Student: The target is a YozE SAM-like domain-containing protein from Alphaproteobacteria.

Target sequence: MKKDEAEEAVRFFCTKWAEERGLPHQPDDPSFSDFYSWLQKKSPGHLRFRTTTSVRDDVERWFISEFKQGWRY

Starting nanobody sequence: QVQLQESGGGLVQAGGSLRLSCAGSGRTSSIYRMAWFRQAPGKEREFVSSIRWDNGRTVYRDSVKGRFTIARDNAANAVYLQMNSLKPEDTAVYYCAAISGGLLASYWGQGTQVTVSS

Tutor: All the structures and binding effects here are computed, not measured.

Student: Numbering sequentially along each chain, the first candidate has Arg33→Glu in the nanobody's CDR1 and Gly102→Ala in CDR3. Arg33 forms a salt bridge with the target's Glu8, rests on Phe12 and lies near Arg11, while Gly102 grazes the target's Tyr73. Is this worth pursuing for binding?

Tutor: No, it is predicted to bind far worse, and no reliable complex emerges. Glutamate would replace the attraction to Glu8 with repulsion, but the mutations come together, so neither can be singled out. The starting design remains the parent, the design we mutate and compare against.

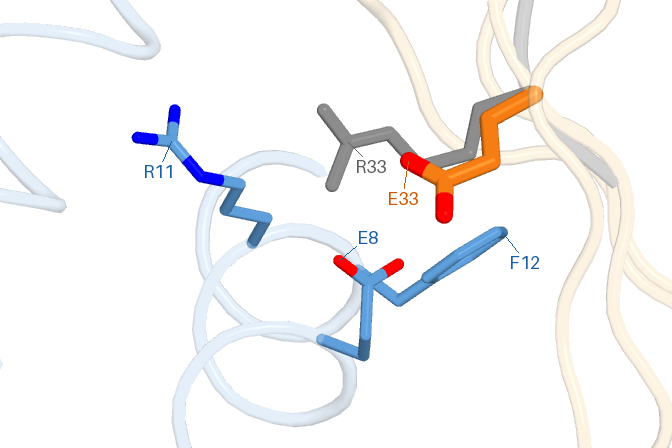
Arg33→Glu laid onto the parent's pose near Glu8, Arg11 and Phe12, with the old side chain gray, the new one orange and target residues blue. These views use one predicted model apiece and draw its polar contacts as dashes; some don't hold up in repeat predictions, and the text doesn't count them.

Student: Leu103 in CDR3 makes a backbone hydrogen bond to the target's His25. With Leu103→Thr, is binding tightened or loosened?

Tutor: Seemingly neither, in the prediction. Threonine lies against His25 instead of hydrogen bonding to it, perhaps an even trade. The parent stays.

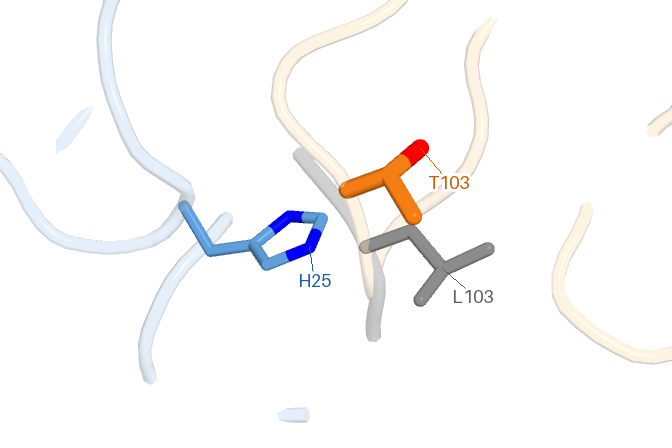
Leu103→Thr beside the target's His25.

Student: Gly101, also in CDR3, only brushes the target's Gly70 and Tyr73. What is your best estimate for Gly101→Arg: does it strengthen, weaken or preserve binding?

Tutor: It strengthens it greatly, by this estimate, and the candidate becomes the parent. Arginine just grazes the target's Trp71, and the binder's Ile99 gains contact with the target's Arg11, which hardly explains so large a gain. Replacing a flexible glycine may help settle the loop.

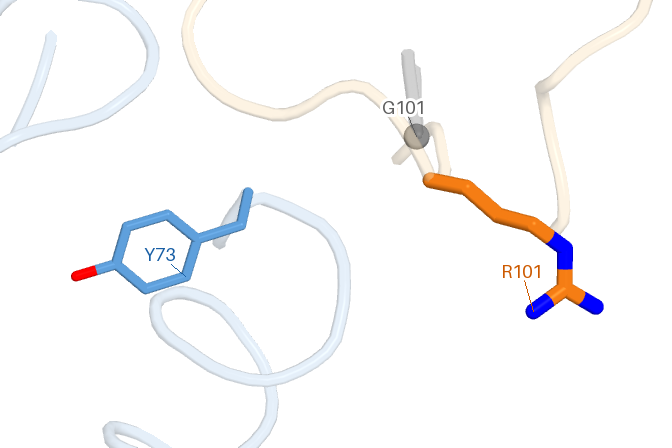
Gly101→Arg with the target's Tyr73.

Student: Val59 in CDR2 sits against the target's Asp4, Glu5 and Glu8, and Leu103 now touches the target's Phe67. Suppose we introduce Val59→Ile and Leu103→Arg. What happens to binding?

Tutor: Predicted binding decreases, so both are dropped. Ile59 keeps the same partners, Arg103 leaves Phe67 to lie against and hydrogen bond with the target's His25, and the binder's Leu104 reaches the target's Thr15. These contacts don't explain the decline, and either mutation could be responsible.

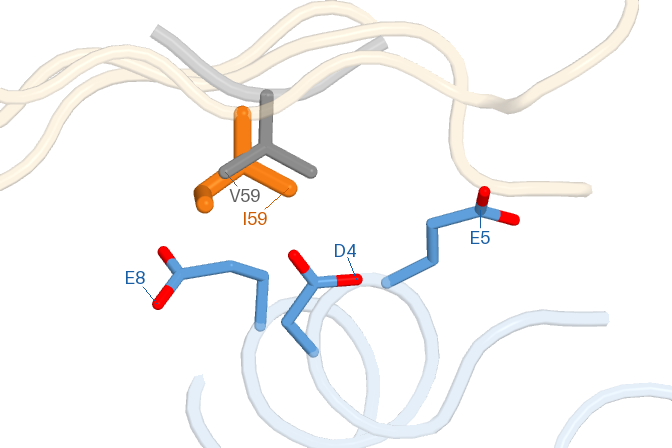
Val59→Ile beside the target's Asp4, Glu5 and Glu8.

Student: Leu103 still touches Phe67, and its neighbor Leu104 rests on the target's His25, Pro27 and Phe67. Is Leu103→Thr with Leu104→Ile worth pursuing?

Tutor: Yes, it is predicted to bind better, and both carry forward. Thr103 lies against His25. Ile104 keeps leucine's partners, adds the target's Thr15 and Ala18, and forms a backbone-to-backbone hydrogen bond with His25. The binder's Arg101 also settles on the target's Tyr73.

Isoleucine's branched shape may suit this largely nonpolar pocket. Thr103 alone made little difference in an earlier parent, but Ile104 is not tested alone, so the credit belongs to the pair.

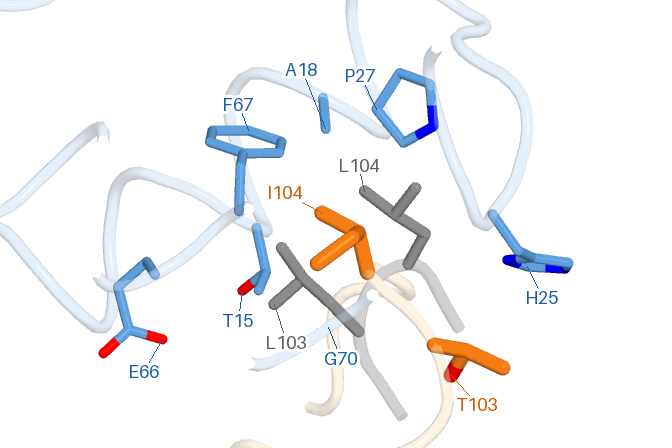
Leu104→Ile and Leu103→Thr among the target's Thr15, Ala18, His25, Pro27, Glu66, Phe67 and Gly70.

Student: In this parent, Val59 touches the target's Asp4 and Glu8. Does Val59→Leu tighten or loosen binding?

Tutor: It loosens it considerably, by the look of the model, so valine stays. Leucine also reaches the target's Glu5, and the binder's Trp108 gains a hydrogen bond to Thr15. However, the binder's Arg33 loses a salt bridge to Glu66, Ser50 stops pressing against Glu8, and Asp62 loses its backbone hydrogen bond to Glu5. The longer side chain may nudge the target's helix out of position.

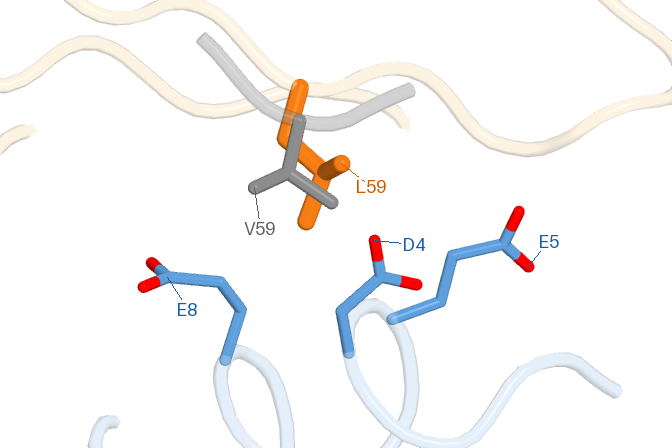
Val59→Leu against the target's Asp4, Glu5 and Glu8.

Student: Ser50 in CDR2 touches the target's Glu8 and hydrogen bonds to it. Would you estimate that Ser50→Ala strengthens, weakens or preserves binding?

Tutor: Weakens, by this estimate. Alanine still touches Glu8 but has no hydroxyl to offer its carboxylate. That probably costs more than is recovered as the binder's Phe47 and Ile99 meet the target's Ala9 and Thr15, respectively. Serine is kept.

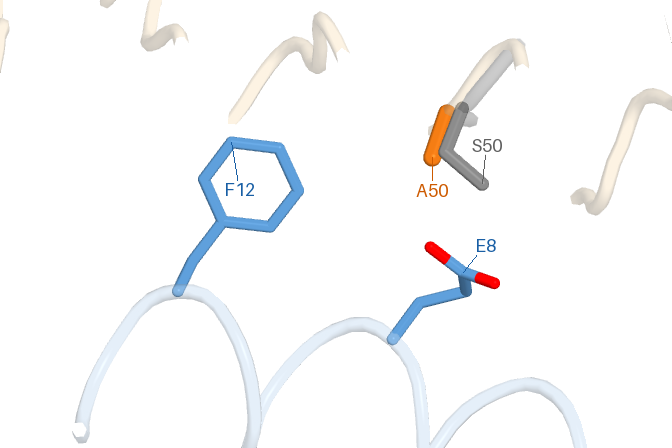
Ser50→Ala near the target's Glu8 and Phe12.

Student: Gly102 makes only glancing contact with the target's Gln26, Gly70 and Tyr73. What happens to binding with Gly102→Phe?

Tutor: Predicted binding stays about the same, and so the parent is unchanged. The new residue's backbone hydrogen bonds to Gln26, but its ring finds no steady partner, and the binder's Arg101 comes off Tyr73. Gain and loss may cancel.

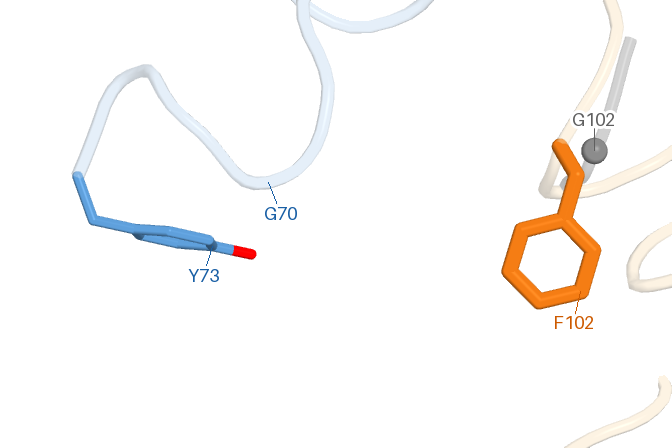
Gly102→Phe near the target's Gly70 and Tyr73.

Student: Ser100 in CDR3 has no lasting contact with the target. Is Ser100→Ala worth pursuing?

Tutor: Yes, the model has it binding better, and it becomes the parent. Alanine makes no lasting contact either, and the binder's Arg33 packs less against the target's Glu8, so the contacts offer no explanation. Alanine might favor the loop's bound shape.

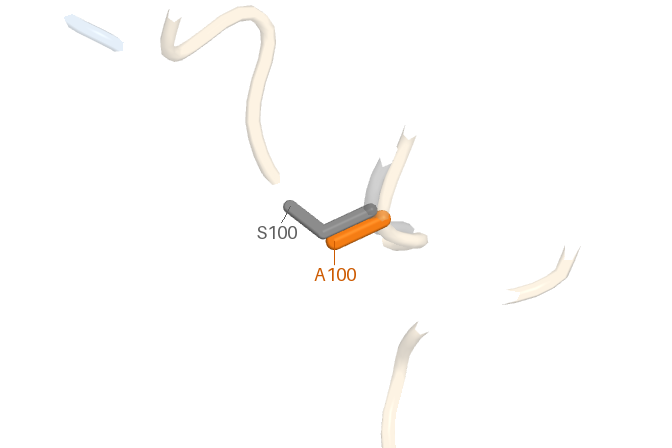
Ser100→Ala, with no target residue close enough to be drawn.

Student: Gly102 now makes a backbone hydrogen bond to the target's Gln26. With Gly102→Ala alone, is binding tightened or loosened?

Tutor: Loosened, according to the prediction, so glycine stays. Alanine merely skims the target's Gln26 and Gly70, without that bond. The binder's Ile104 and Ala105 lose contact with Glu66 and His25, respectively, and Asp62 loses its salt bridge to the target's Lys2. The loop may shift a little, though phenylalanine's result in the previous parent argues against simple lack of room.

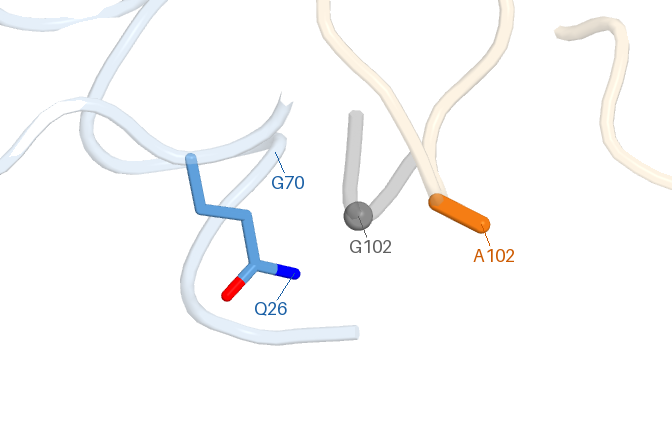
Gly102→Ala beside the target's Gln26 and Gly70.

Student: Ala97, at the base of CDR3, sits against the target's Phe12. What is your estimate for Ala97→Tyr: stronger, weaker or preserved binding?

Tutor: Much weaker, by this estimate, and it is discarded. Tyrosine keeps the contact and hydrogen bonds to the target backbone at Phe12 and Lys16. Some new packing appears elsewhere, but the binder's Arg33 loses its salt bridge to Glu8, Tyr32 its hydrogen bond to Glu66, and Phe37 its contact with Ala9. The large ring probably crowds the hollow that receives Phe12 and shifts the whole interface.

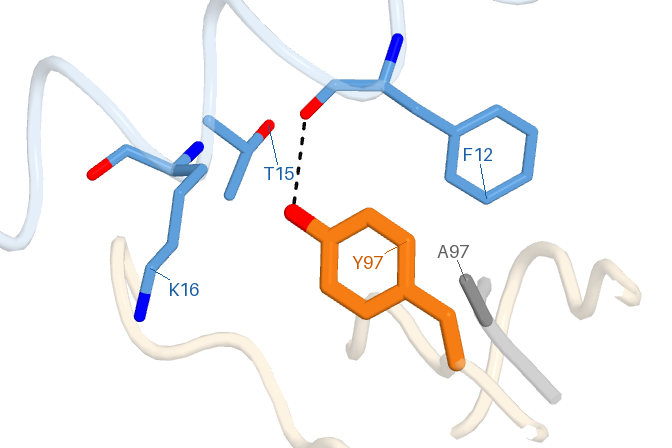
Ala97→Tyr with the target's Phe12, Thr15 and Lys16.

Student: Ile99 in CDR3 lies against the target's Arg11 and Phe12. If we introduce Ile99→Lys, what happens to binding?

Tutor: Binding drops sharply in the prediction, so isoleucine stays. Lysine still touches Phe12, hydrogen bonds to Arg11's backbone and forms a salt bridge with the target's Glu66. Meanwhile the binder's Ser50 and Ala105 lose their packing on Glu8 and His25. A salt bridge may not repay the cost of burying a charge where a branched, nonpolar side chain fits.

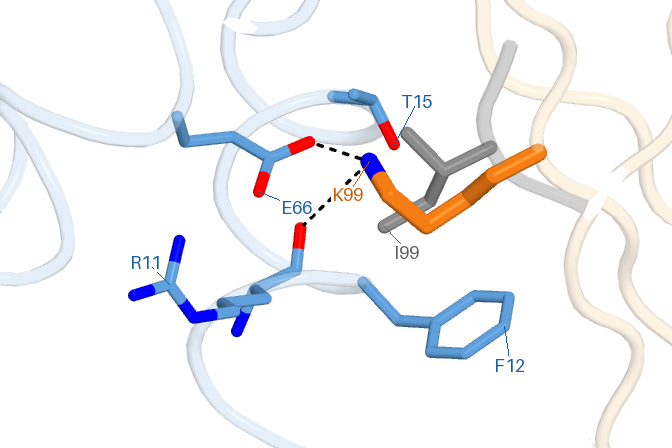
Ile99→Lys among the target's Arg11, Phe12, Thr15 and Glu66.

Student: Ala98 in CDR3 hardly reaches the target's Phe12. Ile104 nestles among the target's Cys14, Thr15, Ala18, His25, Pro27, Glu66 and Phe67, with its backbone bond to His25. Is Ala98→Leu with Ile104→Asn worth pursuing?

Tutor: No, it is expected to bind far worse, and neither is kept. Leu98 still hardly reaches Phe12, while Asn104 only brushes the target's Thr15, Glu66 and Arg72. The binder's Arg101 and Ser106 gain hydrogen bonds, but Tyr32 and Gly102 lose theirs. A polar amide is a poor substitute in that pocket and is the likelier cause, although Leu98 may contribute.

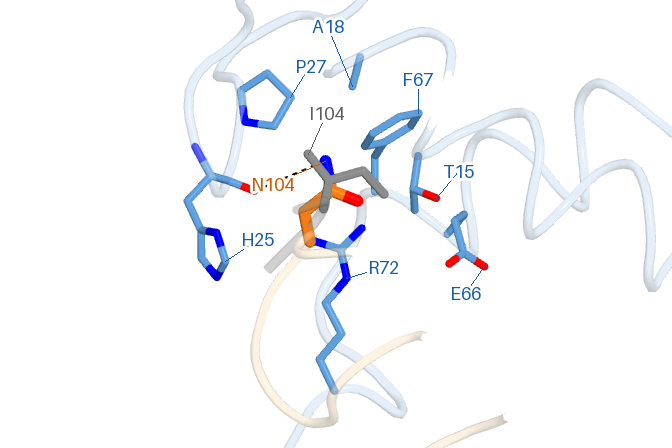
Ile104→Asn with the target's Thr15, Ala18, His25, Pro27, Glu66, Phe67 and Arg72.

Student: Back to Gly102 and its backbone bond to the target's Gln26. Does Gly102→Lys tighten or loosen binding?

Tutor: It loosens it, by the look of the model, and the parent stands. The backbone bond survives, but the charged side chain finds no partner. As with alanine, the binder's Ile104 loses contact with Glu66 and Asp62 loses its salt bridge to Lys2. That suggests a subtle change in seating matters more than the Gln26 bond itself.

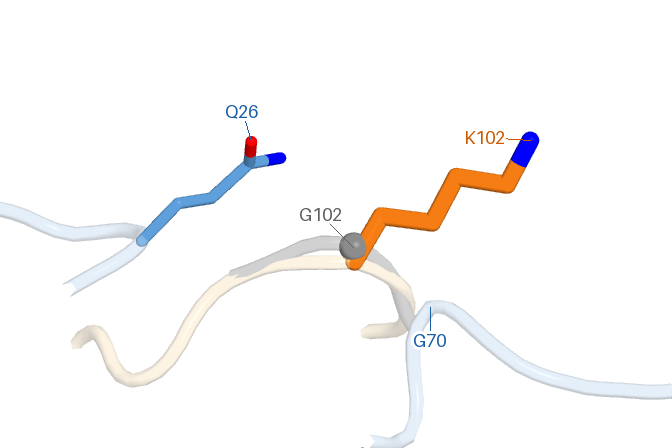
Gly102→Lys near the target's Gln26 and Gly70.

Student: Ser106 in CDR3 rests against the target's Thr15 and Glu19. By your estimate, does Ser106→Leu strengthen, weaken or preserve binding?

Tutor: It weakens it severely, by this estimate, so serine stays. The complex is too uncertain to assign any new contacts. Leucine may be too bulky for a spot so close to the target's helix.

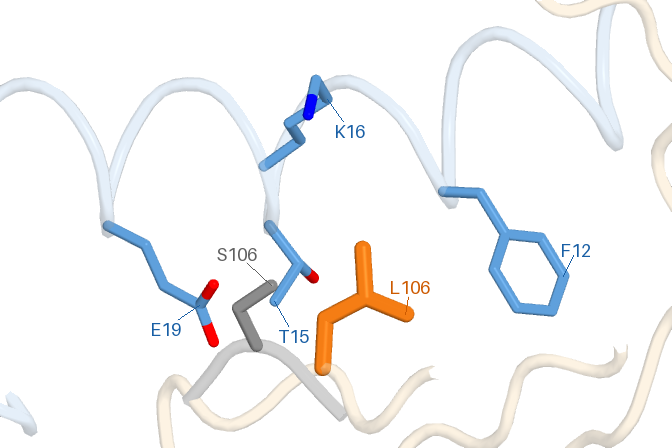
Ser106→Leu near the target's Phe12, Thr15, Lys16 and Glu19.

Student: Met34 in CDR1 has only marginal contact with the target's Phe12. What happens to binding with Met34→Tyr?

Tutor: Computed binding stays put, and we keep the parent. Tyrosine's contact with Phe12 is just as marginal. The binder's Ile99 gains contact with Thr15 and Asp62 loses its salt bridge to Lys2. This side chain usually points into a nanobody's core, which may be why it matters little to the target.

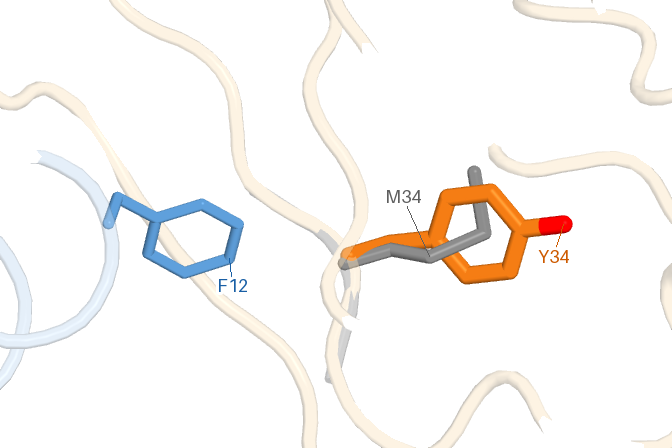
Met34→Tyr with the target's Phe12.

Student: Returning to Ser106, against the target's Thr15 and Glu19, is Ser106→Tyr worth pursuing?

Tutor: No, it is predicted to bind far worse, and it is set aside. Tyrosine leaves Thr15, lies along the target's Ala18 and Glu19, and hydrogen bonds to the backbone of Ala18 and Leu23. Those bonds apparently do not compensate. Together with leucine's result, this suggests the position needs a small side chain.

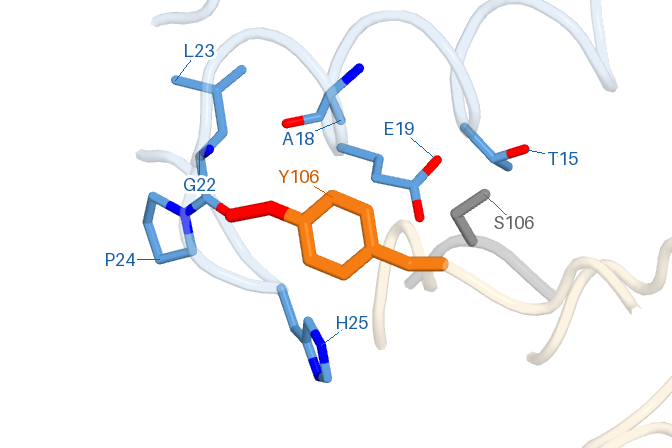
Ser106→Tyr with the target's Thr15, Ala18, Glu19, Gly22, Leu23, Pro24 and His25.

Student: Which design comes out best overall?

Tutor: The current parent, carrying Ser100→Ala, Gly101→Arg, Leu103→Thr and Leu104→Ile, all in CDR3. It is predicted to bind far better than the starting design, with a confidently modelled interface.

Final sequence: QVQLQESGGGLVQAGGSLRLSCAGSGRTSSIYRMAWFRQAPGKEREFVSSIRWDNGRTVYRDSVKGRFTIARDNAANAVYLQMNSLKPEDTAVYYCAAIARGTIASYWGQGTQVTVSS

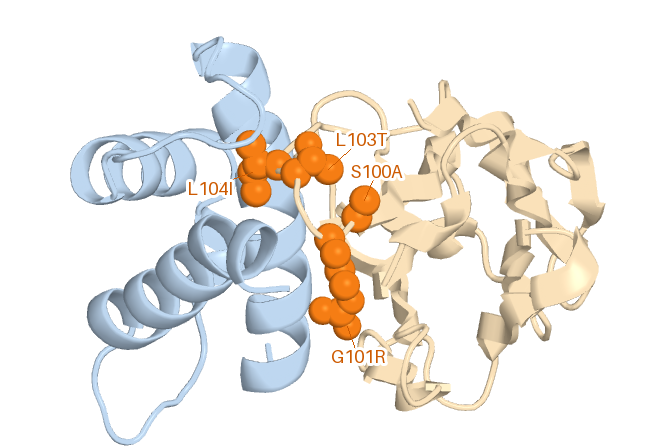
The whole final complex, with the target pale blue, the binder pale orange and side chains that differ from the start as orange spheres.

Student: So what does this target want from a binder?

Tutor: The predictions favor a snug, largely nonpolar seat for the target's Phe12, formed by the binder's Ala35, Phe37, Ala97, Ile99 and Trp108, with Arg33 alongside. Position 97 does best small, and 99 nonpolar. The target's Glu8 is served by Arg33's positive charge and Ser50's hydroxyl, with a compact Val59 nearby. The binder's framework residues Glu44, Phe47 and Asp62 and its CDR1 Tyr32 add polar contacts, though none is mutated here.

In CDR3, the predictions favor a branched, nonpolar Ile104, paired with Thr103, in the pocket between the target's Thr15, Ala18, His25, Pro27 and Phe67. They also favor Arg101, which ends up against the target's Tyr73, along with alanine at 100, glycine at 102 and a small serine at 106.

They argue against bulk at 59, 97 and 106, a charge at 99 and, less certainly because the mutations come in pairs, an acid at 33 or a polar residue at 104. Several candidates gain hydrogen bonds or a salt bridge and still lose predicted affinity, so new contacts seem to help only when the existing fit survives.